# Nanobody variants against the sheet face of elongation factor 1-beta

The surface covered by this nanobody was a stretch of beta strands and the adjoining C-terminal tail of elongation factor 1-beta from Methanomicrobiales. It offered aliphatic side chains mixed with acidic and basic ones, and ended in a pair of leucines.

Target sequence: MGEVVVILKIMPESPDVDLEKLQADIRAKVSGIEDMKVEPIGFGLSAIKIAMITEDDEGAGDKIEGLFSQIPGIDRTEIESLNRLL

Starting nanobody (VHH): QVQLVESGGALVQPGGSLRLSCAASGFPSRPLPVRWYRQAPGKEREWVAGIIWSTGRTSYEDSVKGRFTISRDDARNTVYLQMNSLKPEDTAVYYCAAQDLAEVLGGGDYWYWGQGTQVTVSS

Computed backbone of the complex, before any changes:
Amino acid sequence: MGEVVVILKIMPESPDVDLEKLQADIRAKVSGIEDMKVEPIGFGLSAIKIAMITEDDEGAGDKIEGLFSQIPGIDRTEIESLNRLL
Amino acid sequence: QVQLVESGGALVQPGGSLRLSCAASGFPSRPLPVRWYRQAPGKEREWVAGIIWSTGRTSYEDSVKGRFTISRDDARNTVYLQMNSLKPEDTAVYYCAAQDLAEVLGGGDYWYWGQGTQVTVSS
Repeated sequence: MGEVVVILKIMPESPDVDLEKLQADIRAKVSGIEDMKVEPIGFGLSAIKIAMITEDDEGAGDKIEGLFSQIPGIDRTEIESLNRLL
Repeated sequence: QVQLVESGGALVQPGGSLRLSCAASGFPSRPLPVRWYRQAPGKEREWVAGIIWSTGRTSYEDSVKGRFTISRDDARNTVYLQMNSLKPEDTAVYYCAAQDLAEVLGGGDYWYWGQGTQVTVSS
């Protein structure tokens, strides 16, 4: 049915967050990750960009935000896009 | 440069089988979804089947379920469409289309298309 790719931008709480550990924590908690990279945003700050496959059902955005809120070190999660795959 | 090249289209009798190939090259990272579409003369292009490269999950248009199978070969960077029990209604130009993972991660929604391969089912 309606599998989608979601592009997420994860903002760490501070520049001191261990991004390698945060990425490992994300991989351990979140299924469906197709790619994850660190994206520098200037002045020693970085975001984590994620391509993630999930089902296109109602409330998918809220479920994603809820899932990532359980992971220490994240200030906020932004959904940049959501596109149907199949 | 990104290329998708379809092959395997032929003239075949009803009830016959064909296997189409979609060879991918030049993708900045890798295909994420790959879809087959078809367009019969005088009709709009219609989706036939799709596969998610990473998971191998597939989906099919109802009229081809049980007759067509989409699959992938990572080593050859190629997607296949095995078509069995072919009917005259399956006559069309078949196209593959795909998106690149890195482009999608960067916020792109562009689809690359092949030039198509002709399948004709006729006695």

All structures and binding effects here were computed, not measured. Residues are numbered sequentially along each chain, without an antibody numbering scheme. Each mutant was built on and compared with the baseline, meaning the best design up to that point.

## CDR1 and the target's tail

L32->I in CDR1 vs. the baseline: weaker predicted binding. The leucine had rested against target V5, E34 and L85, and with isoleucine the nanobody could not be placed reliably. The two side chains match in size and are both hydrophobic, so the likely problem was shape, since isoleucine branches right next to the backbone. L32 stayed.

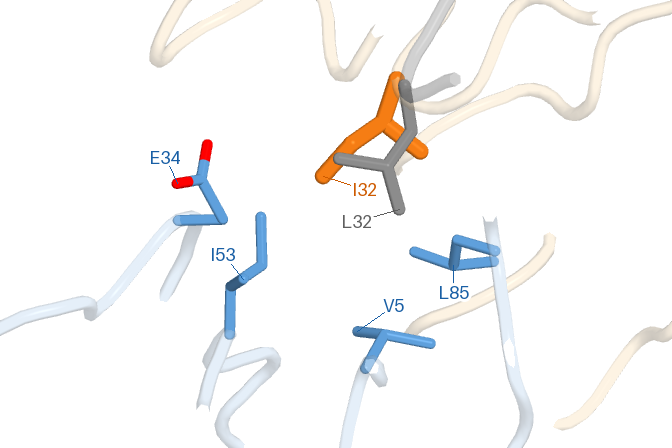
L32->I, with the old side chain in gray, the new one in orange and target V5, E34, I53 and L85 in blue. Dashes in these pictures mark polar contacts in a single prediction; the text goes by what most predictions agree on, which may be fewer bonds.

The predicted effect of P33->V in CDR1, judged against the baseline, was an improvement. Proline and valine both lay against target L85, so no new partner explained the gain. Valine may have fitted that leucine more closely, or losing the proline ring may have relaxed the backbone. This mutant became the baseline.

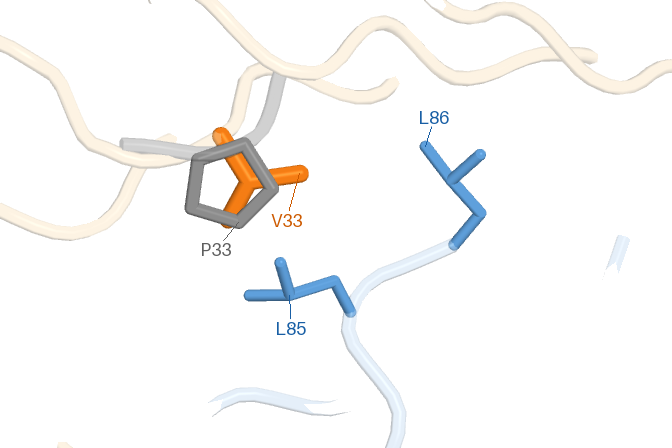
P33->V beside target L85 and L86.

## CDR3 and CDR2 across the strands

Introduced into the binder, R57->E/L105->I/G106->L gave a lower predicted affinity. In CDR2, R57 had formed a salt bridge with target E3, and glutamate put a like charge there instead while touching target L86. In CDR3, I105 kept the leucine's contacts with target D35, K37, K49, I50 and A51, including the backbone hydrogen bond to K49, and L106 only grazed the two lysines. Charge repulsion was a plausible cost, but none of these changes was tested alone. All were dropped.

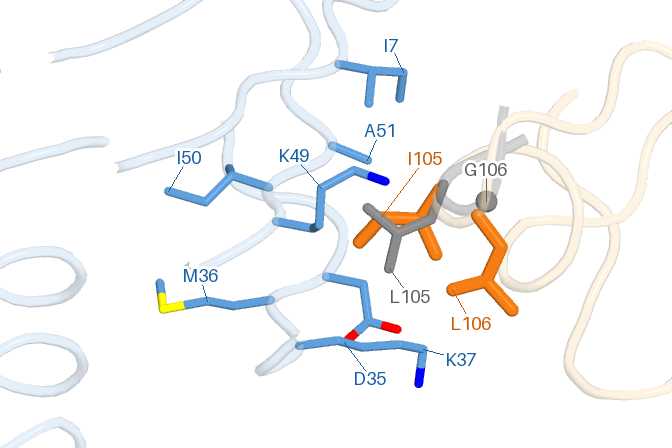
L105->I/G106->L near target D35, K37, K49, I50 and A51.

Computed affinity after L101->G in CDR3: reduced. The leucine had lain along target E34 and D35, whereas glycine held no lasting contact. Elsewhere, binder L32 traded target V5 for E34, and binder I52 picked up target I53. Even acidic residues have carbon atoms to cover, and losing that cover, perhaps along with some loop rigidity, probably hurt. The baseline stood.

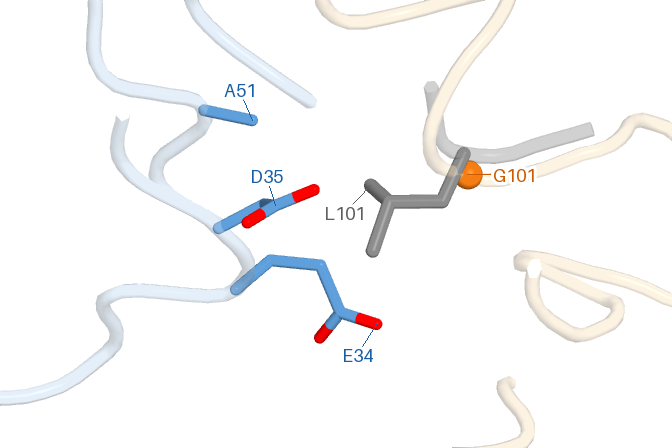
L101->G beside target E34, D35 and A51.

I52->W in CDR2 vs. the baseline: far weaker predicted binding. Isoleucine had nestled among target E3, L85 and L86, and the tryptophan mutant had no dependable binding mode. The indole was probably too large for the space beside the tail, so I52 was retained.

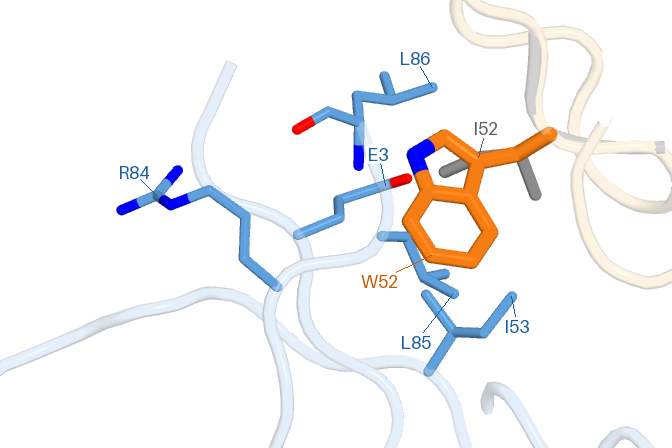
I52->W laid onto the earlier design's pose, with target E3, I53, R84, L85 and L86.

## CDR1 and its neighbours around target L85 and E34

The modelled effect of V33->Y in CDR1 was a large reduction in binding relative to the baseline. Valine had touched target L85, while tyrosine left the position of the whole nanobody uncertain. Since proline and valine had both been accommodated, this site seemed to need a compact side chain. V33 stayed.

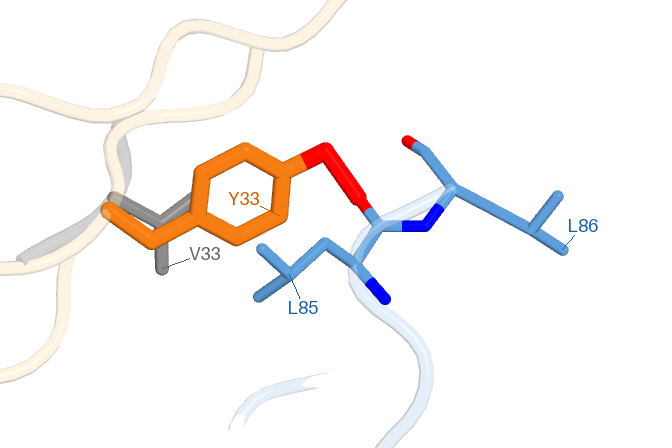
V33->Y next to target L85 and L86.

Made together, R30->L/R35->Y/S54->T left predicted affinity severely compromised. In CDR1, R30 had made a salt bridge with target E34 and R35 had hydrogen-bonded to the backbone of target L85. In CDR2, S54 had hydrogen-bonded to target E34. No trustworthy complex emerged for the mutant, and it was discarded. Disturbing several polar anchors at once could explain that, although the share of each change was unknown.

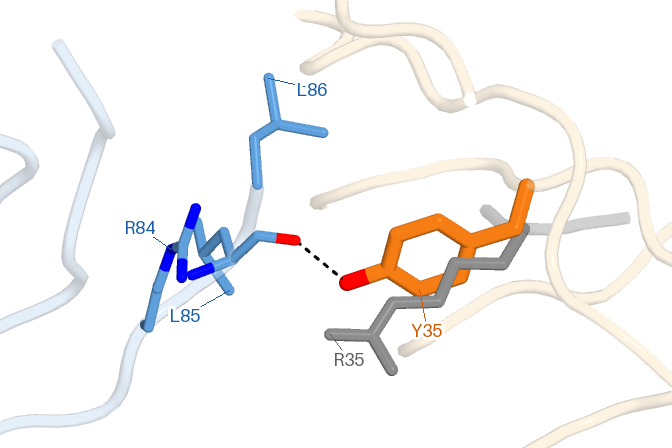
R35->Y beside target R84, L85 and L86.

Expected affinity after L32->E in CDR1: greatly reduced. The baseline leucine had contacted target V5 and L85, and the glutamate version could not be positioned with any certainty. Burying a carboxylate between hydrophobic side chains is costly, which probably made this more damaging than the earlier isoleucine. Leucine was kept again.

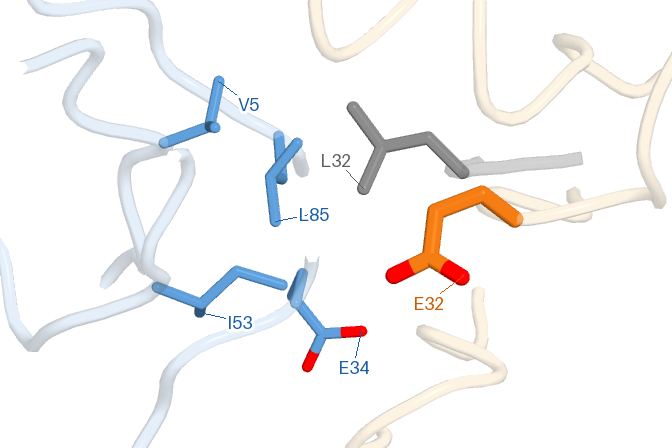
L32->E among target V5, E34, I53 and L85.

## CDR3 along the sheet

Judged against the baseline, G106->D in CDR3 improved predicted binding. Glycine had only brushed target K49, whereas aspartate formed a salt bridge with target K37. Binder I52 also gained contact with target I53. An acid seemed to suit this lysine-bearing patch, offering a charge pairing that the earlier leucine could not. D106 was carried forward.

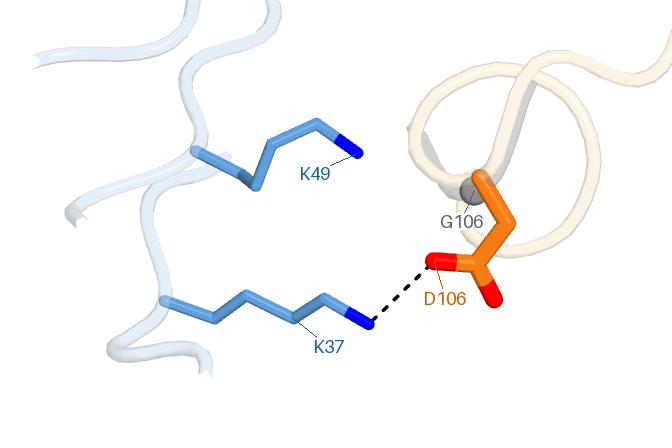
G106->D beside target K37 and K49.

Introduced into CDR3, L101->I/G108->D/D109->N gave a higher computed affinity. I101 covered target E34 and D35 as leucine had, and position 108 stayed out of regular contact. N109 hydrogen-bonded to target N83, where aspartate had found no partner, and binder L105 added contact with target M36. The gain could have come from packing, loop shape or moving the negative charge one position along, so no single change earned the credit. All three entered the baseline.

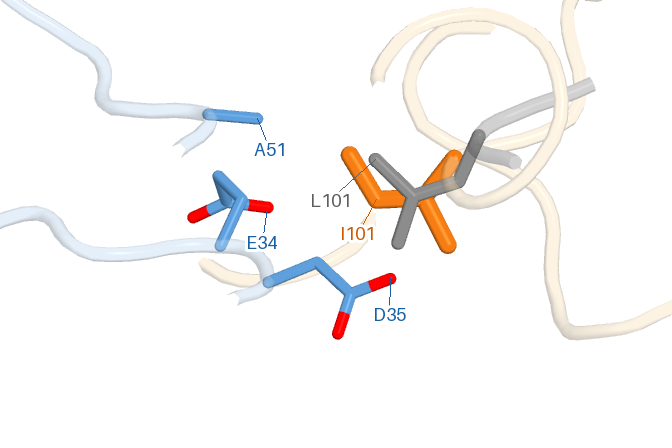
L101->I with target E34, D35 and A51.

Predicted affinity after S59->L/A102->Y/N109->L: sharply reduced. In CDR2, L59 touched target L86 as serine had. In CDR3, where A102 had only skimmed target D35, tyrosine lay against D35, K37, K49 and I50 and hydrogen-bonded to the D35 side chain and the backbone of D35, M36 and K49. Binder L109 exchanged the hydrogen bond to target N83 for packing against V5, I7 and N83.

The nanobody also shifted. Its I101 reached target A51, its V104 left target V5 and met S81, and its I52 and R57 stopped packing against target E3. The new contacts may therefore have come at the price of a poorer overall fit. The baseline was unchanged.

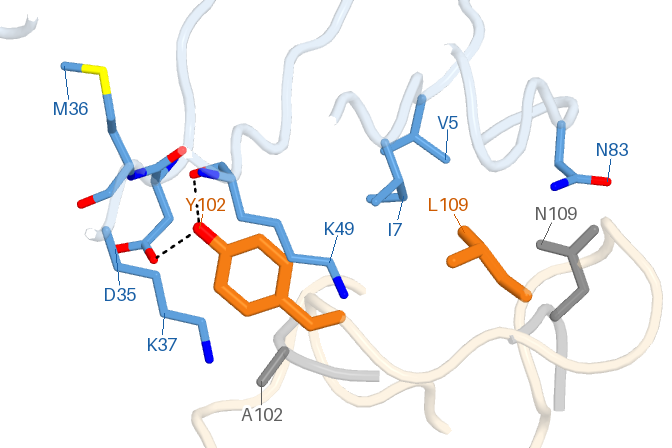
A102->Y/N109->L, with the old binder laid onto the new pose, among target V5, I7, D35, M36, K37, K49 and N83.

## The base of CDR2

G50->L in CDR2 vs. the baseline: much weaker binding in the model. Glycine had been just within reach of target L86, and leucine made no consistent target contact. Binder L32 also lost target L85, binder I52 lost target E3, and binder R35 lost its hydrogen bond to the backbone of target R84. A side chain here probably crowded the neighbours that held the tail. G50 remained.

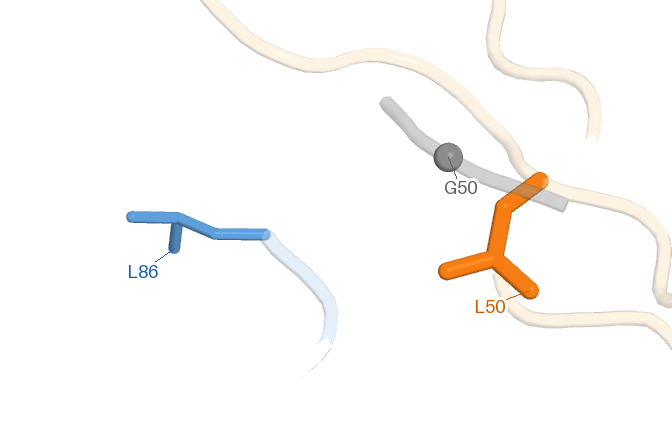
G50->L near target L86.

## Polar contacts around the interface

The computed effect of R30->Y in CDR1 was a reduction in binding from the baseline. Arginine had made both a salt bridge with target E34 and a hydrogen bond to its backbone. Tyrosine kept the backbone bond and hydrogen-bonded to the side chain too, which suggested that the missing positive charge was what mattered. The change was not kept.

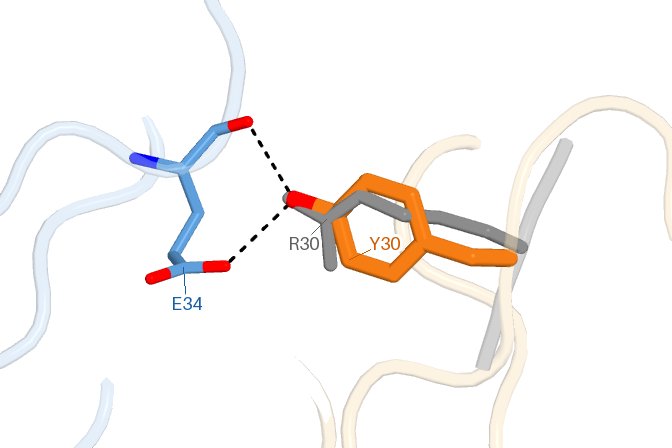
R30->Y beside target E34.

Introduced into CDR3, N109->T left predicted affinity about the same. Threonine lost the hydrogen bond to target N83 and found no steady replacement. That bond thus appeared to be worth little, and was unlikely to explain the earlier three-change gain by itself. The baseline retained N109.

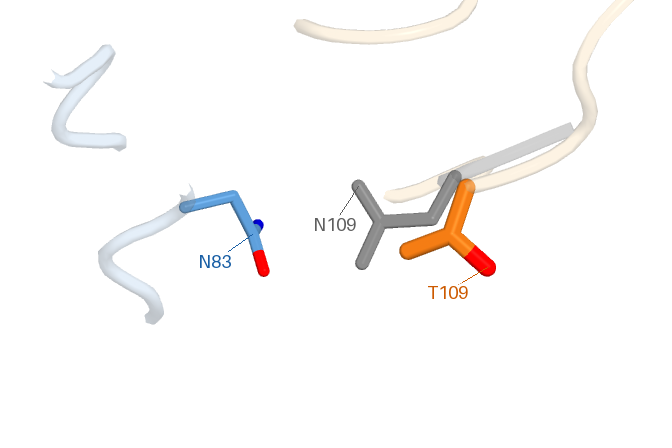
N109->T beside target N83.

Modelled affinity after R30->N in CDR1: reduced. The shorter, neutral asparagine kept neither the salt bridge nor the backbone hydrogen bond with target E34, and the binder's framework W47 lost contact with target L86. Together with the tyrosine result, this pointed to a need for positive charge on a long side chain. R30 stayed.

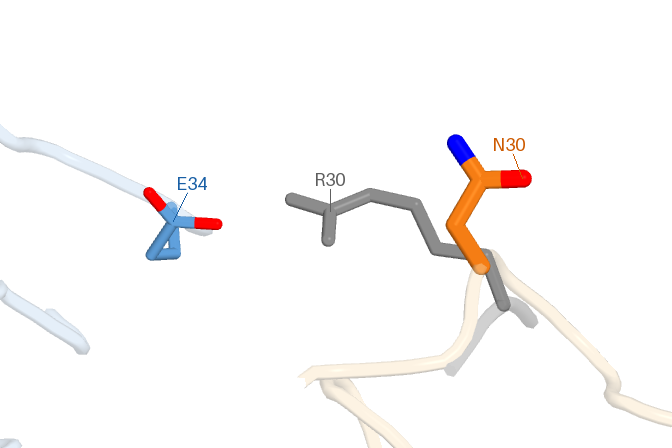
R30->N with target E34.

I101->Y/D106->Q/N109->H in CDR3 vs. the baseline: far weaker expected binding. The original residues had supplied, respectively, packing against target E34 and D35, the salt bridge to K37 and the hydrogen bond to N83. The mutant yielded no reliable complex and was set aside. Because position 109 had tolerated threonine, bulk at 101 and lost charge at 106 were the more obvious suspects, though histidine could not be cleared.

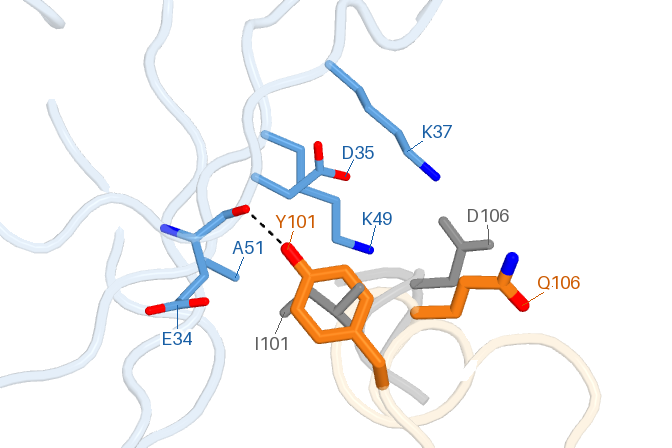
I101->Y/D106->Q near target E34, D35, K37, K49 and A51.

The predicted effect of R57->A in CDR2, judged against the baseline, was roughly neutral. Arginine had leaned on target E3 and formed a salt bridge with it, while alanine made only glancing contact with target E3 and L86. Salt bridges can gain little over contact with water, which may have been the case here. With no clear advantage to alanine, R57 remained.

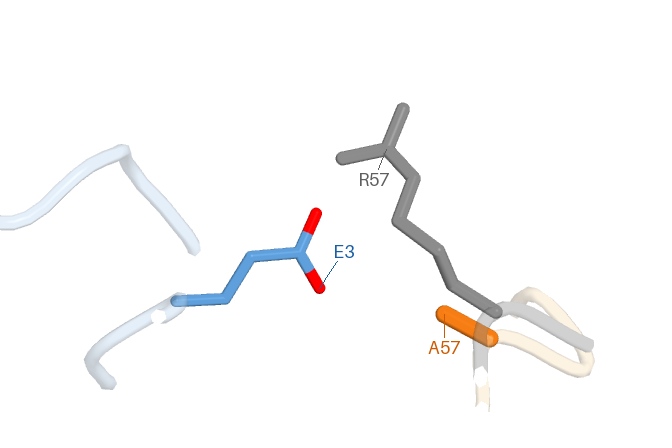
R57->A beside target E3.

Introduced alone into CDR3, A102->Y gave a lower predicted affinity. Like alanine, the tyrosine scarcely reached target D35, and the network it had made in the shifted triple mutant did not appear. The contacts did not explain the loss. A102 was kept.

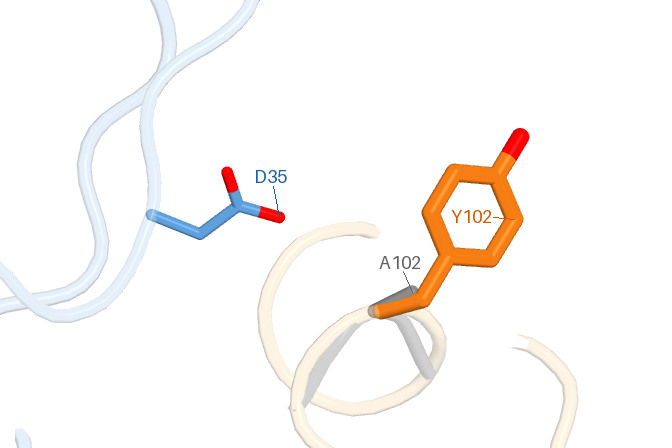
A102->Y beside target D35.

## The whole interface

The top-ranked design carried P33->V/L101->I/G106->D/G108->D/D109->N. It was predicted to bind far better than the start, and its interface was modelled with confidence.

Its sequence: QVQLVESGGALVQPGGSLRLSCAASGFPSRPLVVRWYRQAPGKEREWVAGIIWSTGRTSYEDSVKGRFTISRDDARNTVYLQMNSLKPEDTAVYYCAAQDIAEVLDGDNYWYWGQGTQVTVSS

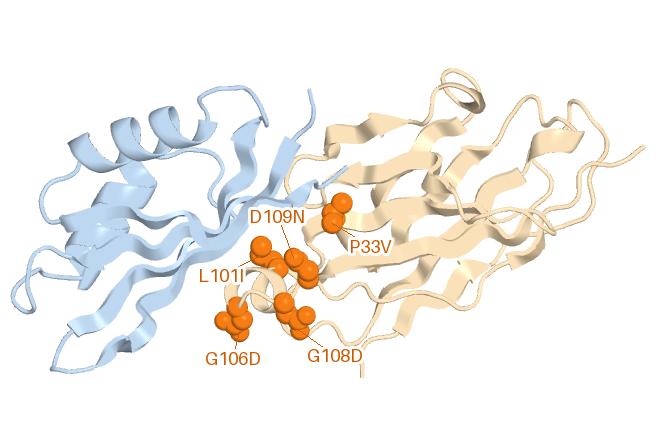
The whole final complex, with the target in pale blue, the binder in pale orange and the side chains that differ from the start as orange spheres.

Around target V5, L85 and L86, the predictions favored closely fitted aliphatic side chains on the binder: leucine at 32, valine at 33 and isoleucine at 52, with glycine at 50 apparently leaving room. Binder R35 held the backbone of target R84 and L85, while binder W47 and S59 met target L86. Across the strands, the favored CDR3 had an aliphatic residue at 101 over target E34 and D35, V104 over target V5 and I7, and L105 spanning target D35 to K37 and K49 to A51. Of these, R35, W47, S59, V104 and L105 were never changed alone, so their roles rested on modelled contacts.

The predictions also favored complementary charges at two sites: arginine at binder 30 facing target E34, with binder S54 hydrogen-bonding alongside, and aspartate at binder 106 facing target K37. The polar contacts from binder 57 and 109 appeared dispensable.

They disfavored aromatic bulk at binder 33, 52 and 102, leucine at 50, isoleucine or an acid at 32, glycine at 101 and neutral replacements at 30. On this surface, predicted binding followed snug hydrophobic fit and well-placed charges more closely than it followed added bulk or extra contacts.